Q: What chemical problem does this site on phosphopantetheine adenylyltransferase from Stenotrophomonas maltophilia pose for a binder?

A: It mixes greasy leucines and methionines with charged side chains and loops that offer backbone groups. A binder has to cover nonpolar surface while giving partners to the polar atoms it takes out of water. All structures and binding outcomes here come from computation, and none has been measured.

Q: The target sequence is: MTVANRRIAVYPGTFDPITNGHIDLVSRAAPLFEKVVVGVAQSPSKGPALPLEQRVQLARGALGHHGNVEVIGFDTLLAHFVRSVQGGVLLRGLRAVSDFEYEFQMASMNRHLIPEVETLFLTPAEQHSFISSSLVREIARLGGDVSGFVPAAVLEALRKVREAKAAQS

The starting minibinder, of 66 residues, is: HIPSPEERALMEIWDELIEELMDLYDIVEYQHDDGEPVDPEVFEEFMRVFREVFRIEDMIDEVRRQ

Folding the sequences together gives this model.
């Protein structure tokens, strides 16, 4: 049995792509814990726009300046992943009031399934509260400028996807 | 200690419910993490299955105390 360590926080997500909102949350969490594990989920068969390996590498590039942040891709159940890294805190973001009911119910389920792990919420800075991966992808798909929402490496990756699609038409 | 037939039947139901719960969890978490609205029918089913897992666990606990 793996012992949960309350000084290790696990921040799970799809990160398709990682955004300045995700990065802000990690930067605020990093000084609170001995380690923050950013768990990049394989996600379901409906499929993220970017391959898992690319999502992991983009997240590592964006977060690698933190000495205590580790980015790990996973394709197992979240509970198994949290235990495998000895996580004691499950870190979640609350972007809007509308997220609260969902997050409350999910925290209740996780208390039942992994009772040794506490769920902790952080809210974004106001300037990041509207940024989501789906919004970023939609704007980029339409040819809009997302440079204010994502790191440069992510911007370049999204440009390459759009350029490849335009060349095929 | 060999579980009774009743306990085994409940544990099989529990296994099936856990698998269903995790499938539903993956769907709702992907929608939420991506910034999309969570499908309210899927979320309601997720919560229904979650409550059923809890009920079955209580029944297993009761059988084990007999």
């Amino acid at each position: 049995m793996t012992v949960a360590n309350r000084r290790i926080a696990v921040y799970p997500g799809t990160f398709d792509p990682i955004t300045n909102g995700h990065i802000d949350l990690v930067s605020r969490a990093a000084p609170l814990f001995e380690k923050v594990v950013v768990g990049v989920a394989q996600s379901p068969s409906k499929g993220p726009a970017l391959p898992l390996e690319q999502r992991v590498q983009l997240a590592r590039g964006a977060l690698g300046h933190h000495g205590n942040v580790e980015v790990i891709g996973f394709d197992t159940l979240l509970a198994h992943f949290v235990r495998s890294v000895q996580g004691g805190v499950l870190l979640r973001g609350l972007r809007a009031v509308s997220d609260f009911e969902y997050e409350f119910q999910m925290a209740s389920m996780n208390r039942h399934l992994i009772p040794e792990v506490e769920t902790l919420f952080l809210t974004p800075a106001e300037q990041h509260s509207f940024i989501s991966s789906s919004l970023v992808r939609e704007i980029a798909r339409l040819g809009g400028d997302v440079s204010g929402f994502v790191p440069a490496a992510v911007l370049e990756a999204l440009r390459k996807v759009r350029e490849a699609k335009a060349a095929q038409s | 200690h060999i579980p009774s037939p009743e306990e085994r039947a409940l544990m099989e139901i529990w296994d099936e419910l856990i698998e269903e719960l995790m499938d539903l969890y993956d769907i709702v978490e992907y929608q939420h993490d991506d910034g999309e609205p969570v499908d309210p029918e899927v979320f309601e089913e997720f919560m229904r299955v979650f409550r059923e897992v809890f009920r079955i666990e209580d029944m297993i606990d009761e059988v084990r105390r007999q």

How do they meet?

A: The binder's first helix runs from target Leu77 and Leu78 past Met106 and Tyr102 toward Ser134. After a loop, its second helix lies along target Gln105, Met109 and His112. This starting design is the first running best.

Q: What does E36K do?

A: It is predicted to bind about as well, so the running best stays. In the binder's loop, Glu36 touches and hydrogen-bonds to target Ser134. Lysine keeps the touch, loses the bond and brings a positive charge near target Arg137. A flexible loop side chain may be able to absorb such changes.

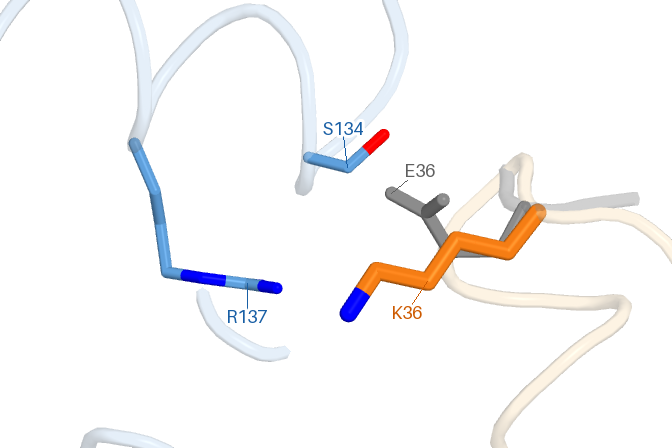
E36K beside target Ser134 and Arg137, with the old side chain gray, the new one orange and target residues blue. Each close-up shows one of several predicted models, with close polar atoms joined by dashes; the text follows the consensus of the predictions, so the two can differ.

Q: And M22F/Y30V?

A: This design is predicted to bind worse and is set aside. In the first helix, Met22 rests on target Leu77, while Tyr30 covers target Thr14, Pro44, Gly47 and Pro48 and hydrogen-bonds to the Gly47 backbone. The edited binder cannot be placed reliably, so its contacts are unknown, and neither edit can be blamed alone.

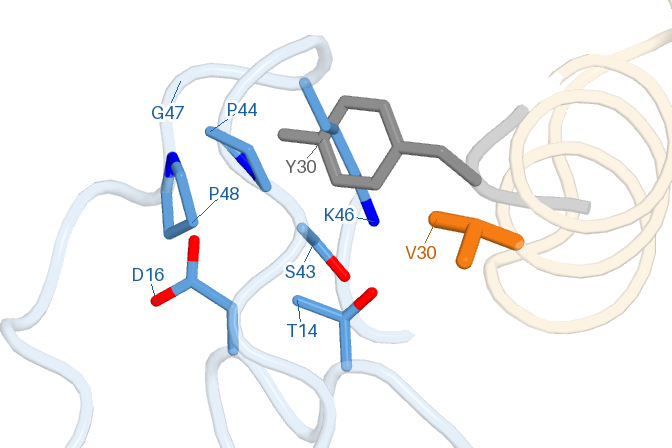
Y30V with target Thr14, Pro44, Gly47 and Pro48.

Q: What about Y30T by itself?

A: It is expected to reduce affinity, and Tyr30 stays. Again there is no trustworthy bound arrangement to inspect. Threonine retains a hydroxyl, but it probably lacks the reach and broad face that let tyrosine lie across the target's loops.

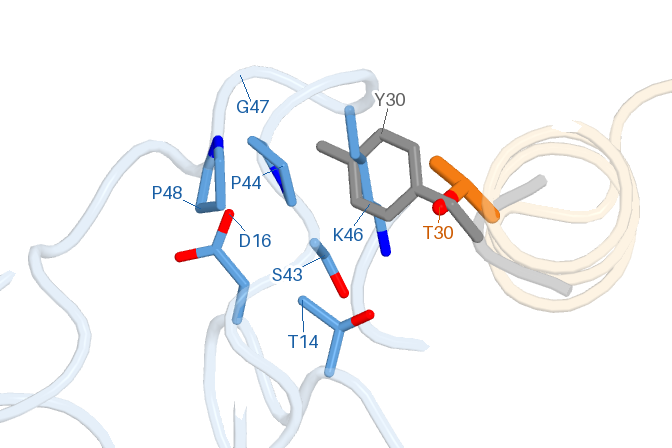
Y30T near target Thr14, Pro44, Gly47 and Pro48.

Q: How does E29Y fare?

A: It is predicted to bind far better and becomes the running best. Glu29, in the first helix, forms a salt bridge with target Arg92, hydrogen-bonds to Tyr102 and touches Met106. Tyr29 instead fits against target Pro12, Leu78 and Arg92, with hydrogen bonds to Arg92 and the Pro12 backbone. The likely advantage is a ring that buries nonpolar surface while its hydroxyl satisfies polar groups.

Elsewhere, binder Met22 gains target Ala79, and binder Tyr25 gains target Asn110 and Leu113. The hydrogen bonds from binder Tyr30 to target Gly47 and from binder Glu36 to target Ser134 disappear.

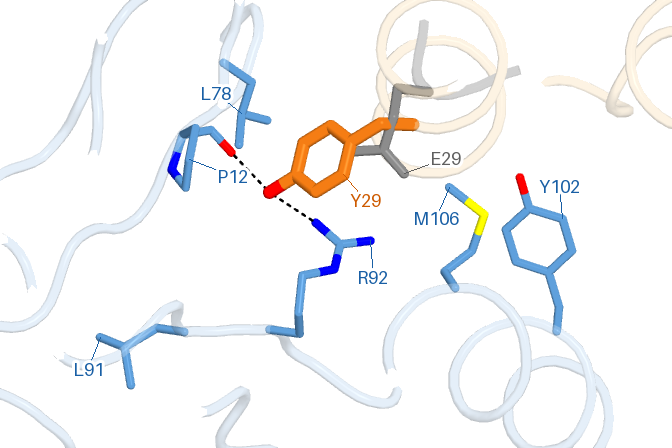
E29Y among target Pro12, Leu78, Arg92, Tyr102 and Met106.

Q: With Tyr29 in place, what does M22Y do?

A: Predicted affinity is essentially unchanged, and Met22 stays. The methionine lies against target Leu77, Ala79 and Leu113. Tyrosine keeps these neighbors and adds hydrogen bonds to target Arg83 and the Leu113 backbone. Such bonds may only repay the cost of giving up water.

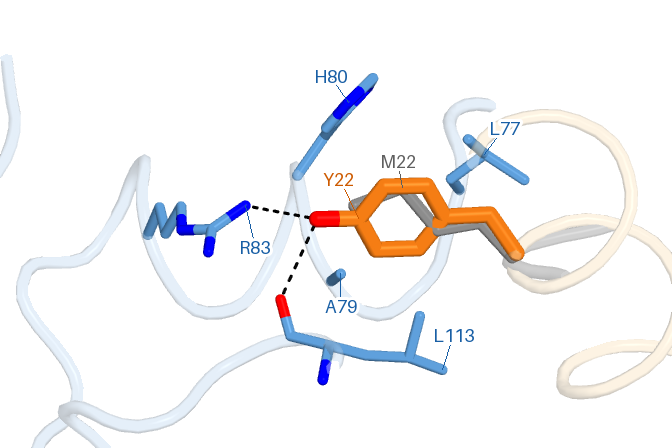
M22Y with target Leu77, Ala79, Arg83 and Leu113.

Q: And D34E?

A: The design is expected to bind much like the running best and is not kept. At the end of the first helix, Asp34 forms salt bridges with target Lys46 and Arg137, and its backbone hydrogen-bonds to target Ser134. Glutamate keeps the Arg137 and Ser134 links and hydrogen-bonds to target Thr14, but loses Lys46 and approaches the negative Asp16. The gains and losses plausibly cancel.

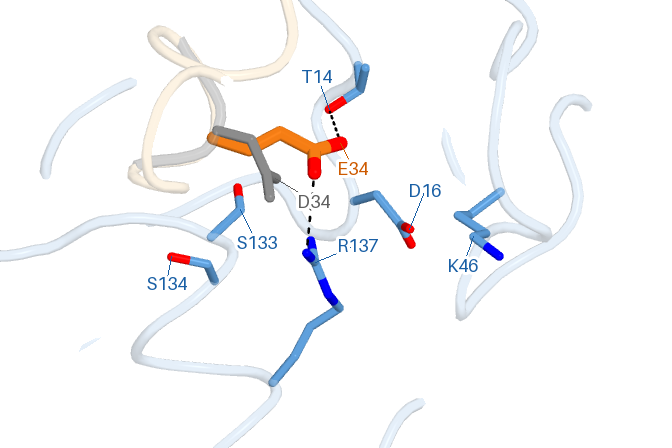
D34E among target Thr14, Asp16, Lys46, Ser134 and Arg137.

Q: What happens with Y30V/F54V?

A: The pair is expected to reduce affinity greatly and is dropped. In the running best, Tyr30 sits on target Gly13, Thr14 and Ala41, and Phe54, in the second helix, leans on target His112. After the edits the binder shifts: Val30 meets target Phe74 and Leu78, and Val54 only grazes His112. Binder Tyr29 picks up contacts, but binder Asp26 loses its contact with target Leu77 and its bond to the Leu78 backbone. The smaller side chains may fail to hold the binder in position, though their effects cannot be separated.

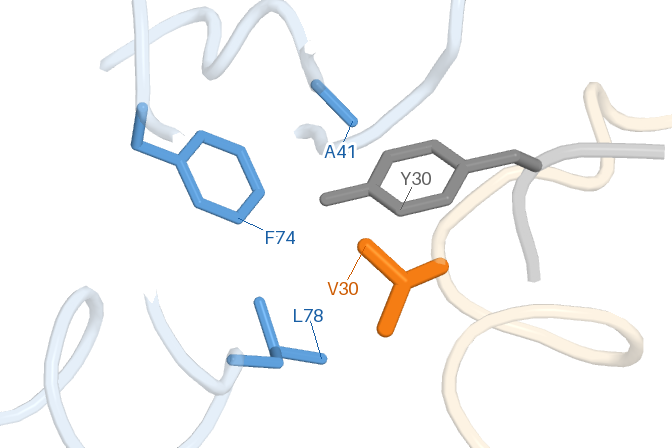
Y30V with target Ala41, Phe74 and Leu78, the old binder overlaid on the new pose.

Q: What does Y25R do?

A: The design is predicted to bind far worse, so Tyr25 remains. This first-helix ring nestles among target Leu78, Met106, Asn110 and Leu113. Arginine touches Met106 and hydrogen-bonds to Asn110 but leaves the leucines, and binder Tyr29 loses its bond to the target Pro12 backbone. A charged group probably suits this largely nonpolar hollow poorly.

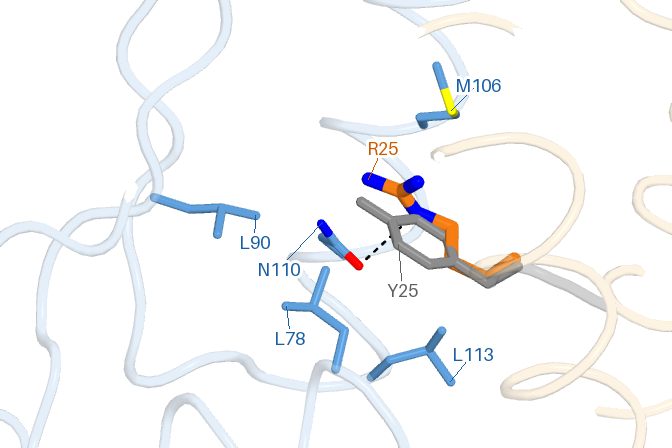
Y25R among target Leu78, Met106, Asn110 and Leu113.

Q: And I18Y/D26V?

A: A large reduction in affinity is expected, and neither edit is carried forward. Both lie in the first helix, where Ile18 merely brushes target His112 and Leu113, while Asp26 sits against target Leu77 and Leu78 and hydrogen-bonds to the Leu78 backbone. A valine side chain cannot make that bond, which may matter. However, the new complex is too uncertain to interpret, and the bulkier Tyr18 could also contribute.

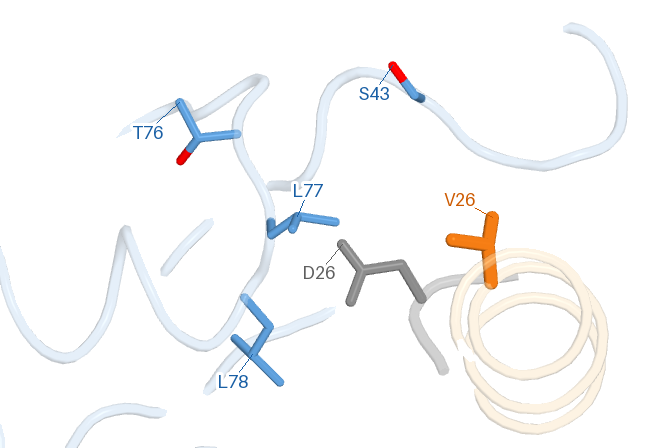
D26V near target Ser43, Thr76, Leu77 and Leu78.

Q: How about E57L?

A: It is predicted to bind worse, so Glu57 stays. This second-helix glutamate hydrogen-bonds to target His112, whereas leucine finds no lasting contact. A new backbone bond between binder Asp34 and target Ser133 apparently does not compensate.

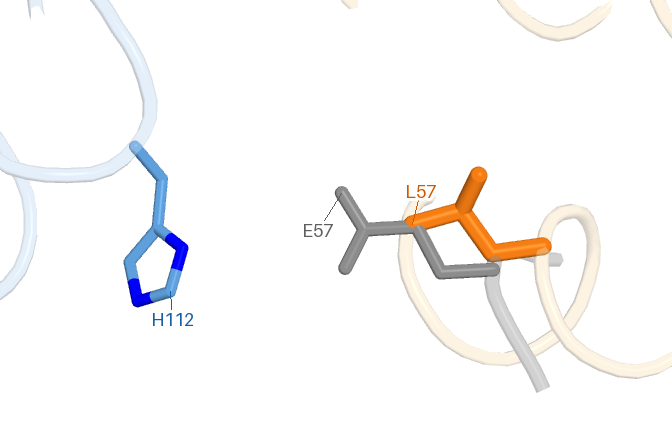
E57L beside target His112.

Q: What does M22L give?

A: Binding is predicted to be about the same, and the running best stands. Leu22 still meets target Leu77 and Leu113 but no longer Ala79. Binder Val28 and His32 also slip off target Tyr102, while binder Glu36 gains contact with target Ser134. Methionine's exact shape seems unnecessary here.

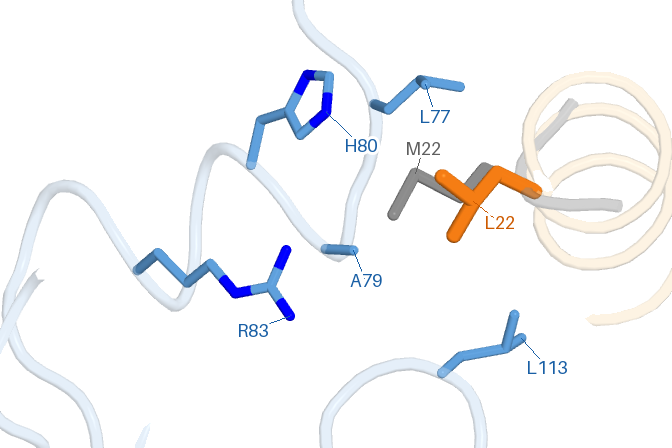
M22L with target Leu77, Ala79 and Leu113.

Q: And M22Q/H32M?

A: Together they are expected to leave affinity roughly level, and neither is kept. Gln22 retains target Leu77 and Leu113 and loses Ala79. His32, late in the first helix, touches target Asp99 and Tyr102 and hydrogen-bonds to Glu103. Met32 lies against Tyr102 and Glu103 without that bond, but preserves the link from its own backbone to target Arg95. Binder Asp33 gains a bond to the target Thr14 backbone. Both positions look tolerant, although opposing effects could be hidden.

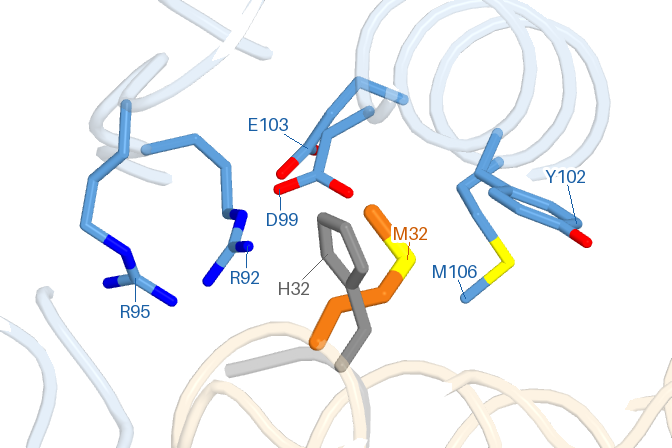
H32M among target Arg95, Asp99, Tyr102 and Glu103.

Q: What happens with D26F?

A: This edit is expected to reduce affinity sharply, and Asp26 is retained. Phenylalanine meets target Pro44, giving up Leu77, Leu78 and the hydrogen bond to the Leu78 backbone. With only one residue changed, the result suggests that a short hydrogen-bond acceptor is worth much more here than added nonpolar bulk.

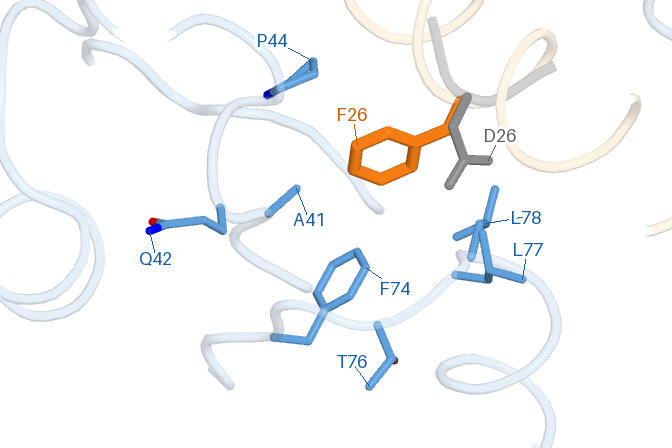
D26F with target Pro44, Leu77 and Leu78.

Q: And E57Y?

A: The design is predicted to bind worse and is set aside. Tyrosine can form hydrogen bonds, yet Tyr57 neither replaces the glutamate's bond to target His112 nor settles elsewhere on the target. Taken with leucine, this suggests that the carboxylate's geometry or charge suits the histidine.

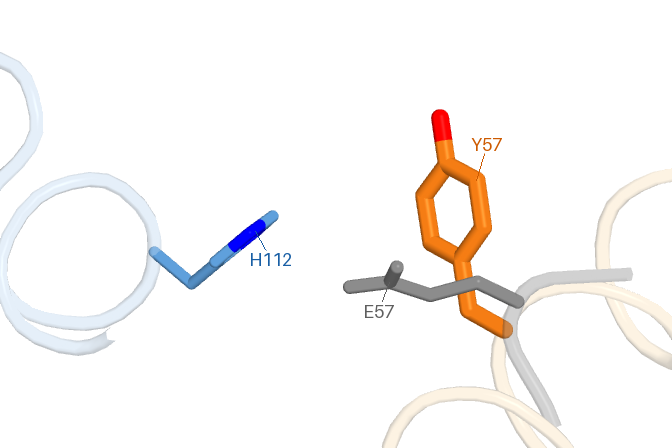
E57Y beside target His112.

Q: What does F43Y/F54I do?

A: The pair is expected to enhance affinity, and both edits join Tyr29 in the running best. These second-helix positions keep their partners: Tyr43 lies on target Tyr102 and Ile54 on target His112, as the phenylalanines do. Binder Tyr29 gains contact with target Met106. The contacts do not clearly explain the improvement, and neither edit can be credited alone.

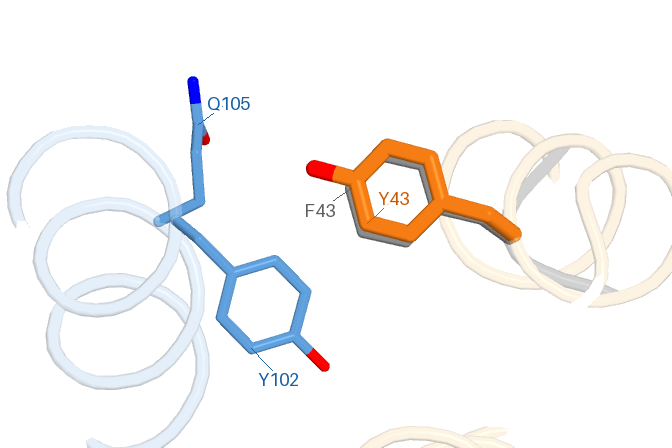
F43Y with target Tyr102 and Gln105.

Q: How does L21Y fare on that design?

A: It is predicted to bind worse, so Leu21 stays. This first-helix leucine touches target Leu113. Tyrosine keeps that contact, reaches target Met109 and hydrogen-bonds to its backbone, while binder Tyr43 gains a bond to target Gln105. However, binder Ile18 loses target Leu113, and binder Tyr29 loses target Met106. The larger ring may disturb nearby packing, though the contacts leave the cause open.

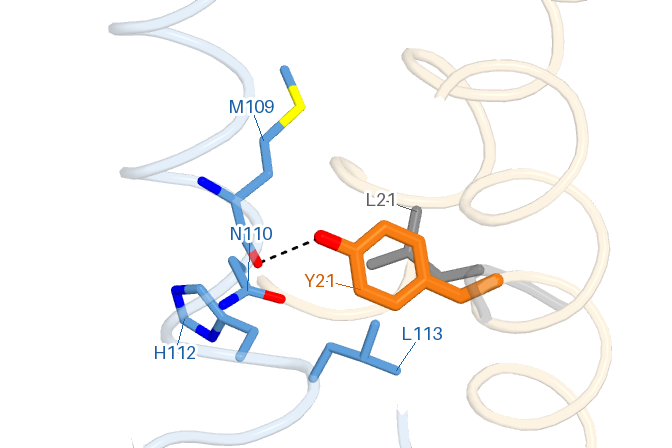
L21Y near target Met109, Asn110, His112 and Leu113.

Q: And F46M?

A: It is predicted to bind better and becomes the running best. In the second helix, Met46 meets target Met106 and Met109, just as Phe46 does. Binder Tyr25 gains target Met109, while binder Asp26 loses target Leu77 and binder Tyr29 loses target Met106. A flexible chain may fit between the target's methionines more easily than a rigid ring, but the contacts alone do not establish that.

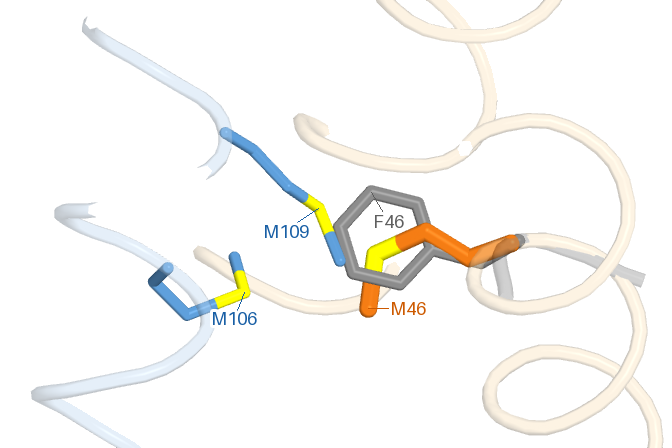
F46M with target Met106 and Met109.

Q: Which design is best overall?

A: The one carrying E29Y/F43Y/F46M/F54I, which is predicted to bind far better than the start and has a confidently modelled interface. Its sequence is: HIPSPEERALMEIWDELIEELMDLYDIVYYQHDDGEPVDPEVYEEMMRVFREVIRIEDMIDEVRRQ

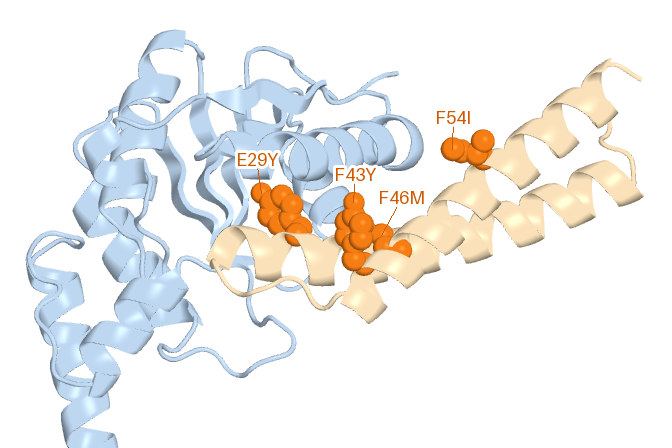
The whole final complex, with the target pale blue, the binder pale orange and side chains that differ from the start as orange spheres.

Q: What does this target want from a binder?

A: The predictions favor a first helix that combines aromatic packing with well-placed hydrogen bonds. Binder Tyr29 reaches target Pro12, Leu78 and Arg92, and binder Tyr25 fills the hollow by target Met106 and Leu113. Binder Asp26 supplies a short acceptor for the target Leu78 backbone, and binder Tyr30 lays a broad ring over the target's Thr14 loop. Nearby, binder Asp33, Asp34 and Glu36 pair with the target's Arg92, Arg137 and Lys46.

On the second helix, they favor Met46 against the target's methionines, Glu57 for target His112, and Tyr43 with Ile54 as a pair. Binder positions 22, 32, 34 and 36 show some latitude without a predicted gain. The changes to avoid in the binder are arginine at 25, nonpolar replacements at 26, small branched residues at 30, leucine or tyrosine at 57, and tyrosine at 21. An extra hydrogen bond does not by itself improve predicted binding, as tyrosine at 21 and at 22 shows.